# Mutating a minibinder against a Shewanella enzyme

The target is a catechol 2,3-dioxygenase-like lactoylglutathione lyase family enzyme from Shewanella.

Target sequence: MLRVMELDHLVLLCSDIEIMLDFYGRVLGAQLERQIQQPPLWQLRLGNVLIDLQRRDQPEQGTNVEHFCFNIAEIDESQVVDFLQRQGVMFEPFSEKYGARGYSRSLYMYDPEDNKIELKLLSAKCEA

Starting binder sequence: DEAIDTIERILKELGYSPYFVAYVKRYIRRRREGEVTEEQRRRLLANLRRVGVSEDLIRMIESA

The two are predicted to dock like this:
């Protein structure tokens, strides 16, 4: 019987690696942990996971992954909105969403290559 | 590519972020290659309107 422990990493195929590196670093605080030259791959540490950015070498097609979600430490929703506005990030308003830790407030934002990213506030109840 | 360059210049002059400029340029290239689904197109247009892109500029983007 397989016993899944946690998500270890995701790999995103990128057409413009430089803008994607900048977005994940500046907006999400991801830190470059490892870089491979052959094939070109940048592994970014974000919390307890890696976000790997890999240069695309084939045309994009439709996607089976509609979005992915990161939990963020709870702060006022207005502070999240102000930050995303200052960074010039495209995002939708907060709403109540169910996730692995139950219901909390979250919003969707979009990276430069139209990956849909959910930022979900950790509630004080879930952290306890 | 004069259409993409023109749109990029306009977006930068209007103060849109490099992230948003990249987002729009990518959409145009993908649409030209037949890689954009109708659902993806509708989502992009909704997002453009949400951030206040004028209908004139949207028409320029869609015709590029």
């Amino acid at each position: 019987m397989l016993r899944v422990m946690e998500l270890d990493h995701l790999v995103l195929l990128c057409s413009d690696i430089e803008i994607m590196l900048d977005f994940y670093g500046r907006v999400l605080g991801a830190q470059l942990e490892r870089q491979i030259q052959q094939p070109p791959l940048w592994q970014l540490r974000l919390g307890n996971v890696l976000i790997d950015l890999q240069r695309r070498d084939q045309p994009e097609q439709g996607t089976n992954v509609e979005h992915f979600c990161f939990n963020i430490a709870e702060i006022d929703e207005s502070q999240v909105v102000d930050f995303l506005q200052r960074q010039g990030v495209m995002f939708e308003p907060f709403s109540e969403k169910y996730g692995a830790r139950g219901y909390s407030r979250s919003l969707y934002m979009y990276d430069p290559e139209d990956n849909k990213i959910e930022l979900k506030l950790l509630s004080a109840k879930c952290e306890a | 590519d004069e259409a993409i360059d023109t749109i990029e210049r306009i977006l930068k002059e209007l103060g849109y972020s490099p992230y948003f400029v990249a987002y729009v340029k990518r959409y145009i290239r993908r649409r030209r290659e037949g890689e954009v689904t109708e659902e993806q197109r509708r989502r992009l247009l909704a997002n453009l309107r949400r951030v206040g892109v004028s209908e004139d500029l949207i028409r320029m983007i869609e015709s590029a």

All structures and binding outcomes here are computed predictions, not measurements.

## Variant 1

Binder Glu35 grazes target Glu60, and binder Arg50 rests against target Glu92. Should glutamate 35 to tyrosine and arginine 50 to methionine go into affinity maturation?

They are optional; predicted binding seems unaffected. The modelled pose is too uncertain to explain why, and the starting design remains the template.

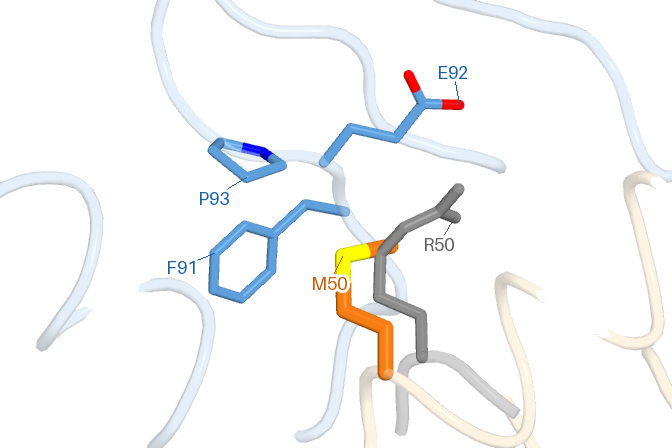
Arginine 50 to methionine near target Phe91, Glu92 and Pro93, with the old side chain gray, the new one orange and target residues blue. The close-ups each come from a single predicted structure, whose polar contacts are dashed; the text counts only contacts that most of the models share.

## Variant 2

Binder Glu35 skims target Glu60, while binder Val51 meets target Met90. Is binding preserved, improved or reduced following glutamate 35 to leucine and valine 51 to glutamine?

It is predicted to be preserved, and the template stays. Leu35 finds no stable contact, and Gln51 only brushes the target around Gln85 and Gly88.

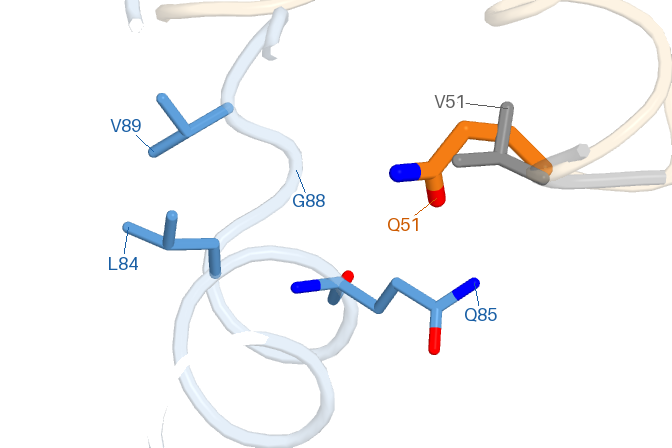
Valine 51 to glutamine near target Gln85, Gly88 and Val89, with the old binder overlaid on the new pose.

## Variant 3

Binder Tyr19 nestles among target Ile19, Phe23, Val27 and Pro112 and hydrogen-bonds to Asp22; binder Arg50 touches target Glu92. Would tyrosine 19 to proline with arginine 50 to asparagine cost the binder grip?

Yes, its grip is expected to loosen, so neither is kept. No reliable pose emerges, but proline removes a well-surrounded aromatic ring, a plausible cause.

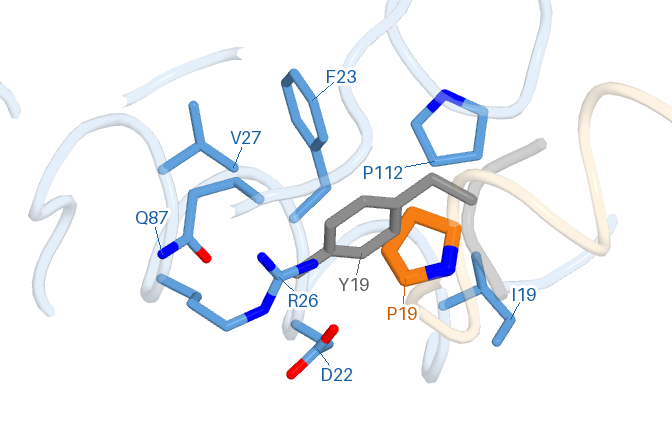
Tyrosine 19 to proline near target Ile19, Asp22, Phe23 and Pro112.

## Variant 4

In the binder's second helix, Pro18 touches target Ile19, and Tyr23 contacts target Met90 and hydrogen-bonds to Asp114. Up, down or flat: where does binding go with proline 18 to phenylalanine and tyrosine 23 to leucine?

Flat, by prediction, so the template stands. Phe18 and Leu23 retain the nonpolar partners, suggesting that the lost hydrogen bond matters little in this pose.

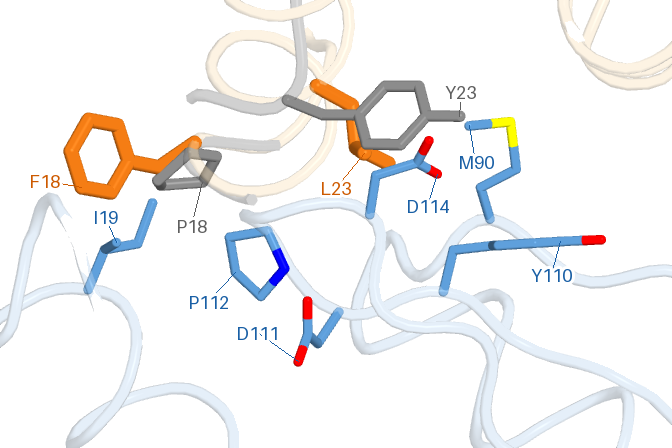
Tyrosine 23 to leucine and proline 18 to phenylalanine near target Ile19, Met90 and Asp114.

## Variant 5

Binder Pro18 meets target Ile19, and Asn47, in the binder's third helix, lies against target Met90 and Tyr110. Should proline 18 to isoleucine and asparagine 47 to tyrosine go forward?

Yes; they are predicted to boost binding, and both enter the template. Ile18 keeps target Ile19, and Tyr47 rests on target Met90. Binder Tyr23 gains target Pro112, and binder Gln40 and Arg50 form new hydrogen bonds. The interface may settle into a better fit, though neither mutation can be credited alone.

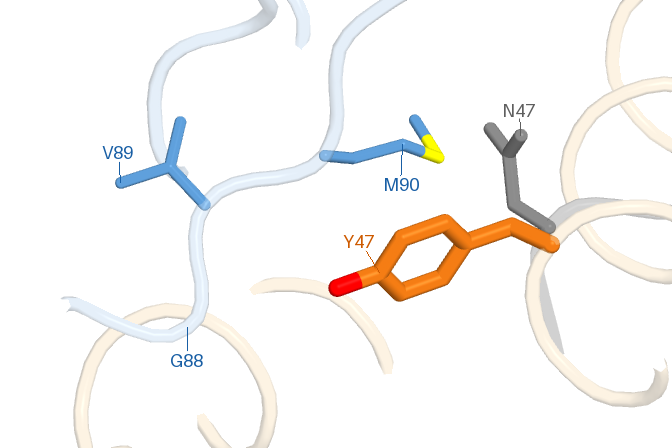
Asparagine 47 to tyrosine near target Gly88, Val89 and Met90, with the old binder overlaid on the new pose.

## Variant 6

Binder Phe20 now just reaches target Gly88, and binder Arg30 forms a salt bridge with target Glu60. Do phenylalanine 20 to methionine and arginine 30 to isoleucine preserve, improve or reduce binding?

They greatly improve predicted binding, making this the template. Met20 still only grazes target Gly88, and Ile30 has no lasting contact. The gain may be indirect: binder Tyr19 adds target Gln87 and Val89, and binder Ala22 meets target Pro112.

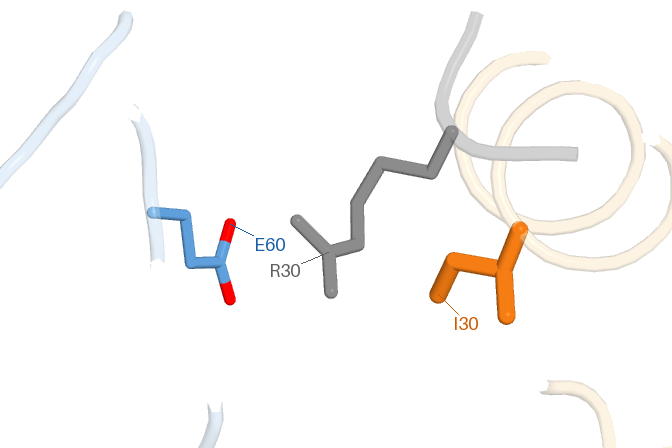
Arginine 30 to isoleucine near target Glu60.

## Variant 7

Neither Ile30 nor Val51 of the binder now contacts the target consistently. With isoleucine 30 to arginine and valine 51 to methionine, would it lose grip?

No, its modelled grip tightens, and both mutations join the template. Arg30 does not recover its salt bridge, and Met51 brushes target Gln85 and Gly88. New links from binder Arg26 to target Asp114 and binder Arg50 to target Gln85 may explain the gain. Ile30 appears dispensable.

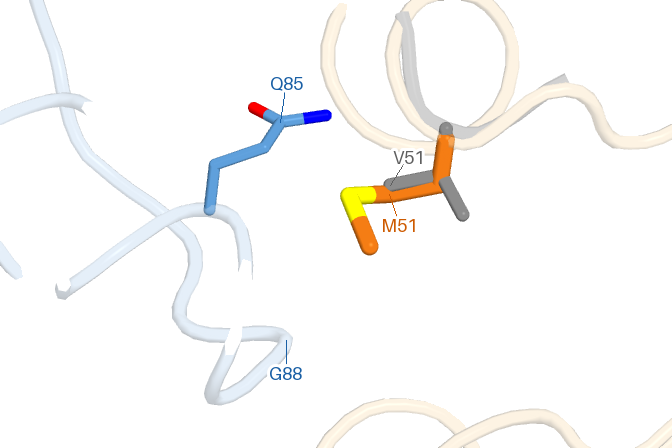
Valine 51 to methionine near target Gln85 and Gly88.

## Variant 8

Binder Tyr19 fills a largely nonpolar patch around target Phe23 and hydrogen-bonds to target Asp22 and Arg26; binder Arg50 contacts target Gln85 and Phe91. Is binding up, down or flat after tyrosine 19 to glutamate and arginine 50 to glycine?

Down, in the prediction, so both are dropped. Glu19 pairs with target Arg26 but gives up most of the ring's contacts and approaches the negative target Asp22, a likely penalty. Gly50 has no stable partner.

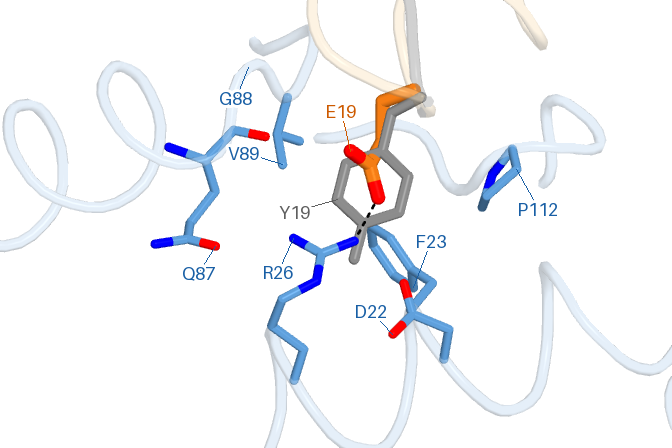
Tyrosine 19 to glutamate near target Asp22, Phe23 and Arg26.

## Variant 9

With binder Tyr19 in that same patch and Arg50 hydrogen-bonded to target Gln85, do tyrosine 19 to tryptophan and arginine 50 to phenylalanine belong in affinity maturation?

They are optional; computed binding is similar, and the template stays. Trp19 covers most of the patch and hydrogen-bonds to the backbone of target Gln87, while Phe50 leans on target Gln85. Another large aromatic apparently serves at position 19.

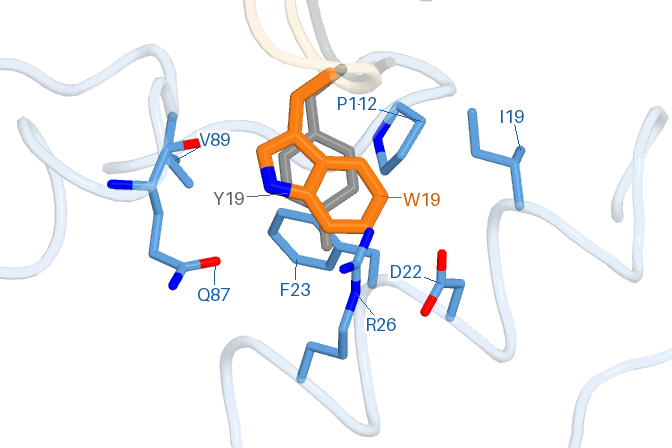
Tyrosine 19 to tryptophan near target Ile19, Phe23, Gln87 and Pro112.

## Variant 10

Binder Tyr47 lies along target Gly88, Val89 and Met90, hydrogen-bonding to the Gly88 backbone; binder Met51 skims target Gln85 and Gly88. Is binding preserved, improved or reduced following tyrosine 47 to asparagine and methionine 51 to glycine?

Predicted binding is sharply reduced, and neither is kept. Asn47 reaches only target Met90, and Gly51 makes no steady contact. Binder Tyr23 also loses its bond to the target Met90 backbone, so the disruption seems to extend to the second helix.

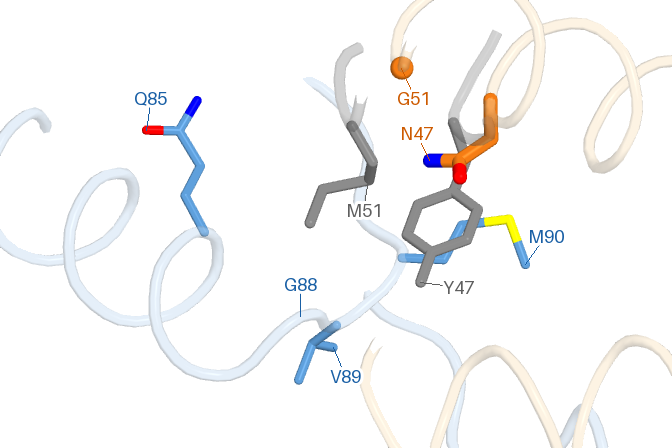
Tyrosine 47 to asparagine and methionine 51 to glycine near target Gln85, Gly88 and Met90.

## Variant 11

Binder Ser17, in a loop, grazes target Gln87 and Gly88, and binder Ile18 touches target Ile19. Would serine 17 to lysine with isoleucine 18 to threonine loosen the grip?

Yes, a looser grip is predicted, so the template stands. Lys17 hardly engages the target. Thr18 still meets target Ile19 but offers less nonpolar surface, and binder Tyr19 loses its hydrogen bond to target Arg26; either could contribute.

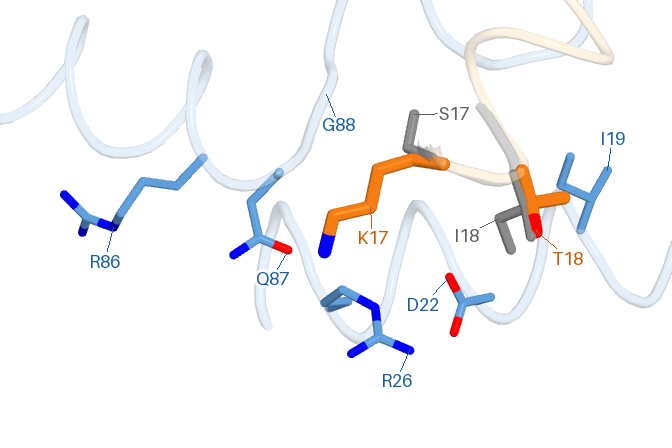
Isoleucine 18 to threonine and serine 17 to lysine near target Ile19, Arg86 and Gln87.

## Variant 12

Binder Met20 brushes target Gly88, in the loop that binder Tyr47 holds. Up, down or flat: how does binding respond to methionine 20 to tyrosine and tyrosine 47 to asparagine?

It is computed to go far down, and both are discarded. Both new residues meet target Met90, but binder Ala22 and Tyr23 lose the same contacts as in variant 10, pointing to the shared loss of Tyr47.

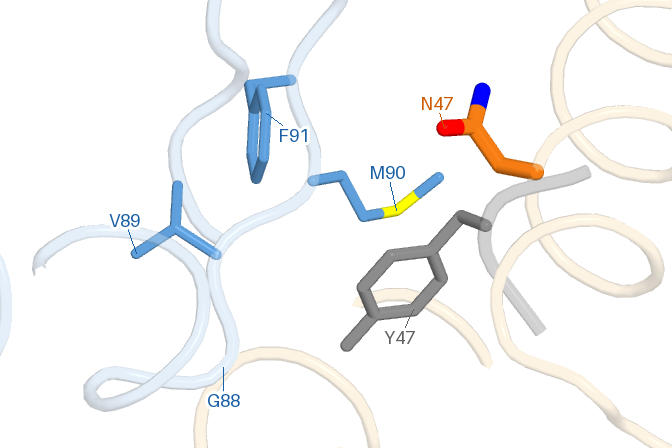
Tyrosine 47 to asparagine near target Gly88, Val89, Met90 and Phe91.

## Variant 13

Binder Tyr19 occupies the patch around target Phe23, while binder Met51 lightly touches target Gln85 and Gly88. Should tyrosine 19 to arginine and methionine 51 to valine advance to affinity maturation?

No; they are predicted to undermine binding severely. There is no trustworthy pose, but earlier templates carry Val51, so a charge in the nonpolar patch is the likelier cause.

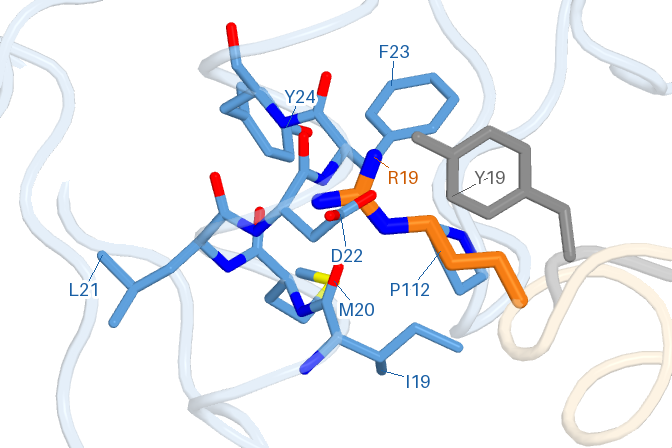
Tyrosine 19 to arginine near target Ile19, Phe23 and Pro112, with the variant overlaid on the template's pose.

## Variant 14

Binder Leu44 just reaches target Met90, and binder Tyr47 hydrogen-bonds to target Gly88. Do leucine 44 to alanine and tyrosine 47 to phenylalanine leave binding preserved, improved or reduced?

Greatly reduced, by prediction, so the template stays. The pose is uncertain. Phenylalanine lacks the hydroxyl for that bond, and alanine might give the binder's fold less support, but these effects cannot be separated.

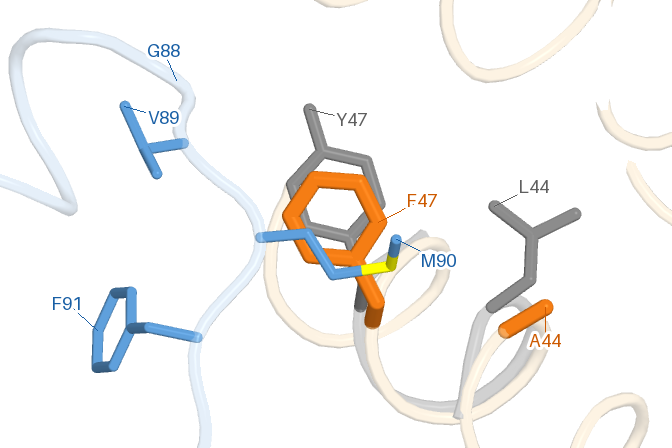
Tyrosine 47 to phenylalanine and leucine 44 to alanine near target Gly88 and Met90, overlaid on the template's pose.

## Variant 15

Binder Arg50 contacts target Gln85 and Phe91, and binder Met51 skims target Gln85 and Gly88. If arginine 50 to methionine and methionine 51 to serine were made, would the binder lose grip?

No, its expected grip stays about the same, and the template is retained. Neither new residue holds a target contact, suggesting that both positions are peripheral.

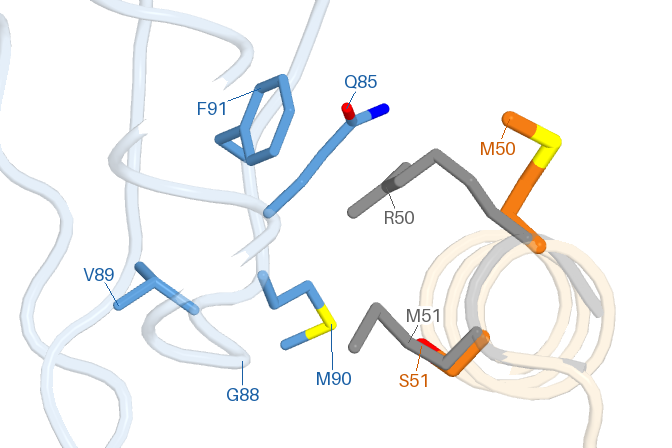
Arginine 50 to methionine and methionine 51 to serine near target Gln85, Gly88 and Phe91.

## Variant 16

Binder Ile18 rests on target Ile19, and binder Tyr47 spans target Gly88 to Met90. Is binding up, down or flat with isoleucine 18 to methionine and tyrosine 47 to leucine?

Steeply down, as modelled; neither is adopted. Met18 keeps target Ile19 and adds Asp22. Leu47 meets target Met90 and Tyr110 but misses Gly88 and Val89, and binder Ala22 and Tyr23 again shed contacts. Nonpolar bulk alone seems insufficient at position 47.

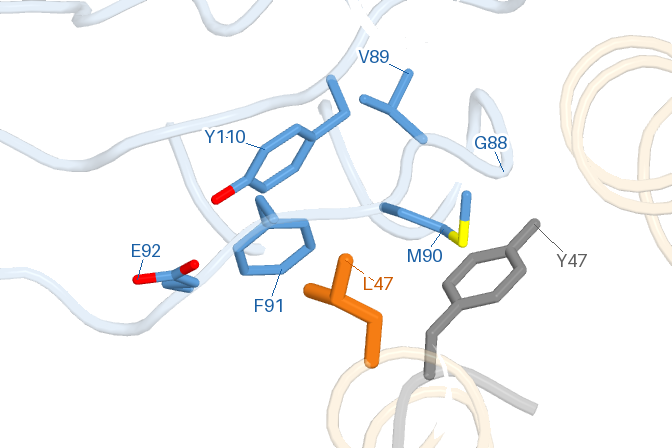
Tyrosine 47 to leucine near target Gly88, Val89, Met90 and Tyr110.

## Variant 17

Leu14, in the binder's first helix, and Tyr16, in the following loop, have no regular target partners. Should leucine 14 to glutamine and tyrosine 16 to arginine go forward?

They are optional; predicted binding seems unaffected, and the template stays. The replacements also make no lasting contact, probably because both positions lie outside the interface.

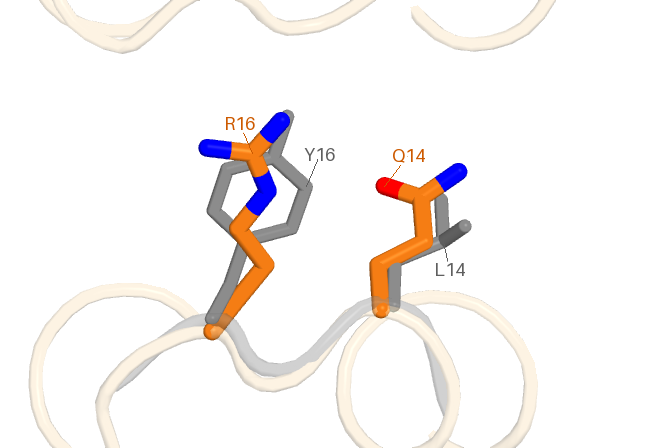
Leucine 14 to glutamine and tyrosine 16 to arginine, with no target residue near enough to draw.

## Variant 18

Binder Arg43 lies against target Met90 and Tyr110 and forms a salt bridge with Glu92; binder Arg50 contacts target Gln85 and Phe91. Is binding preserved, improved or reduced after arginine 43 to glutamate and arginine 50 to leucine?

A large reduction is predicted, so both are dropped. Glu43 puts a negative charge beside target Glu92, and Leu50 only grazes target Gln85. Since position 50 tolerates other replacements, the charge reversal and lost packing at 43 probably dominate.

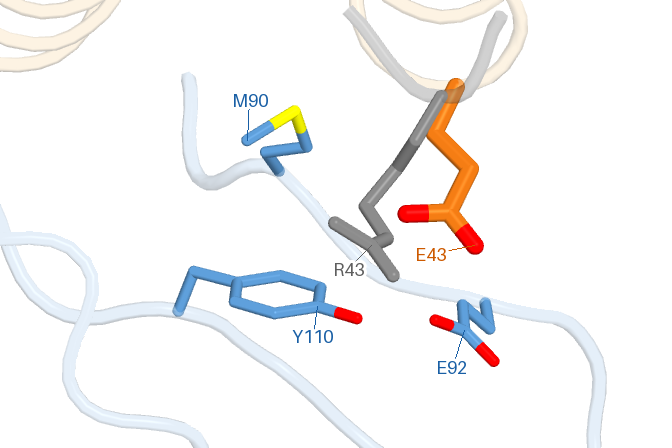
Arginine 43 to glutamate near target Met90, Glu92 and Tyr110.

## Variant 19

Binder Leu44 brushes target Met90, and binder Tyr47 bonds to the target Gly88 backbone. Would leucine 44 to aspartate with tyrosine 47 to phenylalanine weaken the grip?

Yes, the predicted grip loosens greatly, and neither is kept. Asp44 meets target Met90, while Phe47 retains target Val89 and Met90 but loses Gly88. The missing hydroxyl is a suspect shared with variant 14, though both variants also remove Leu44.

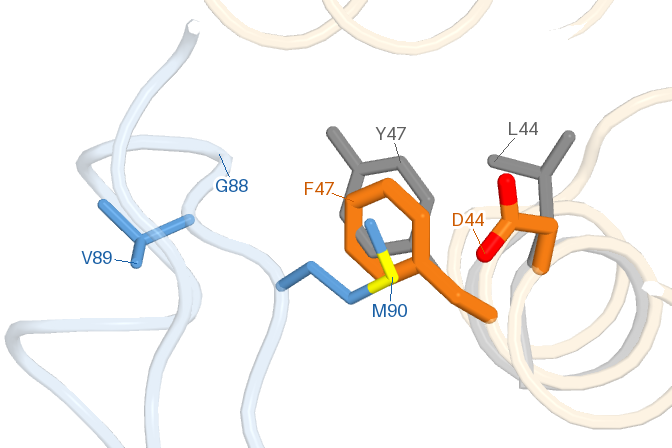
Tyrosine 47 to phenylalanine and leucine 44 to aspartate near target Gly88, Val89 and Met90.

## What does this target want from a binder?

The best design is variant 7, predicted to bind far better than the start, with a confidently modelled interface. It carries proline 18 to isoleucine, phenylalanine 20 to methionine, asparagine 47 to tyrosine and valine 51 to methionine.

Final binder sequence: DEAIDTIERILKELGYSIYMVAYVKRYIRRRREGEVTEEQRRRLLAYLRRMGVSEDLIRMIESA

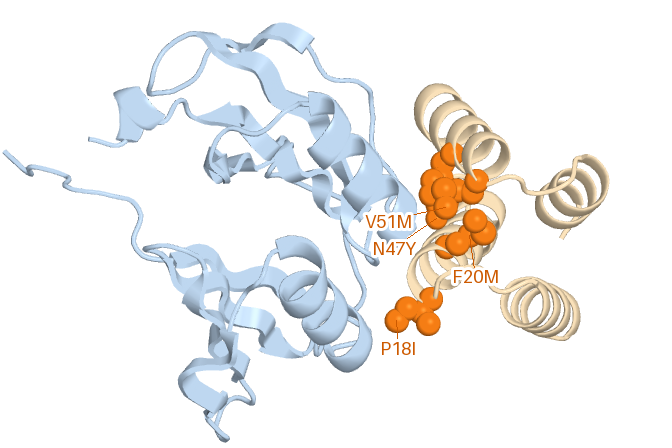
The final complex, with the target pale blue, the binder pale orange and side chains that differ from the start as orange spheres.

The predictions favor aromatic residues on the binder's second and third helices. Position 19 suits tyrosine or tryptophan, covering target Ile19, Phe23, Val27, Val89 and Pro112. Position 47 suits tyrosine, which lies along the target loop and bonds to its Gly88 backbone. It may also help seat binder Ala22 against target Pro112, and binder Tyr23 against target Val89 and Met90.

Around this core, the predictions favor a nonpolar binder residue at 18, Arg43 opposite target Glu92, and binder Arg26 near target Glu60 and Asp114. Binder Met20 and Leu44 seem worth keeping despite little direct contact, while positions 14, 16, 50 and 51 appear more permissive.

The predictions disfavor proline or a charge at binder position 19, an acid at 43, lysine at 17 combined with threonine at 18, and every tested replacement of Tyr47. Because all mutations come in pairs, each single-position preference remains an inference.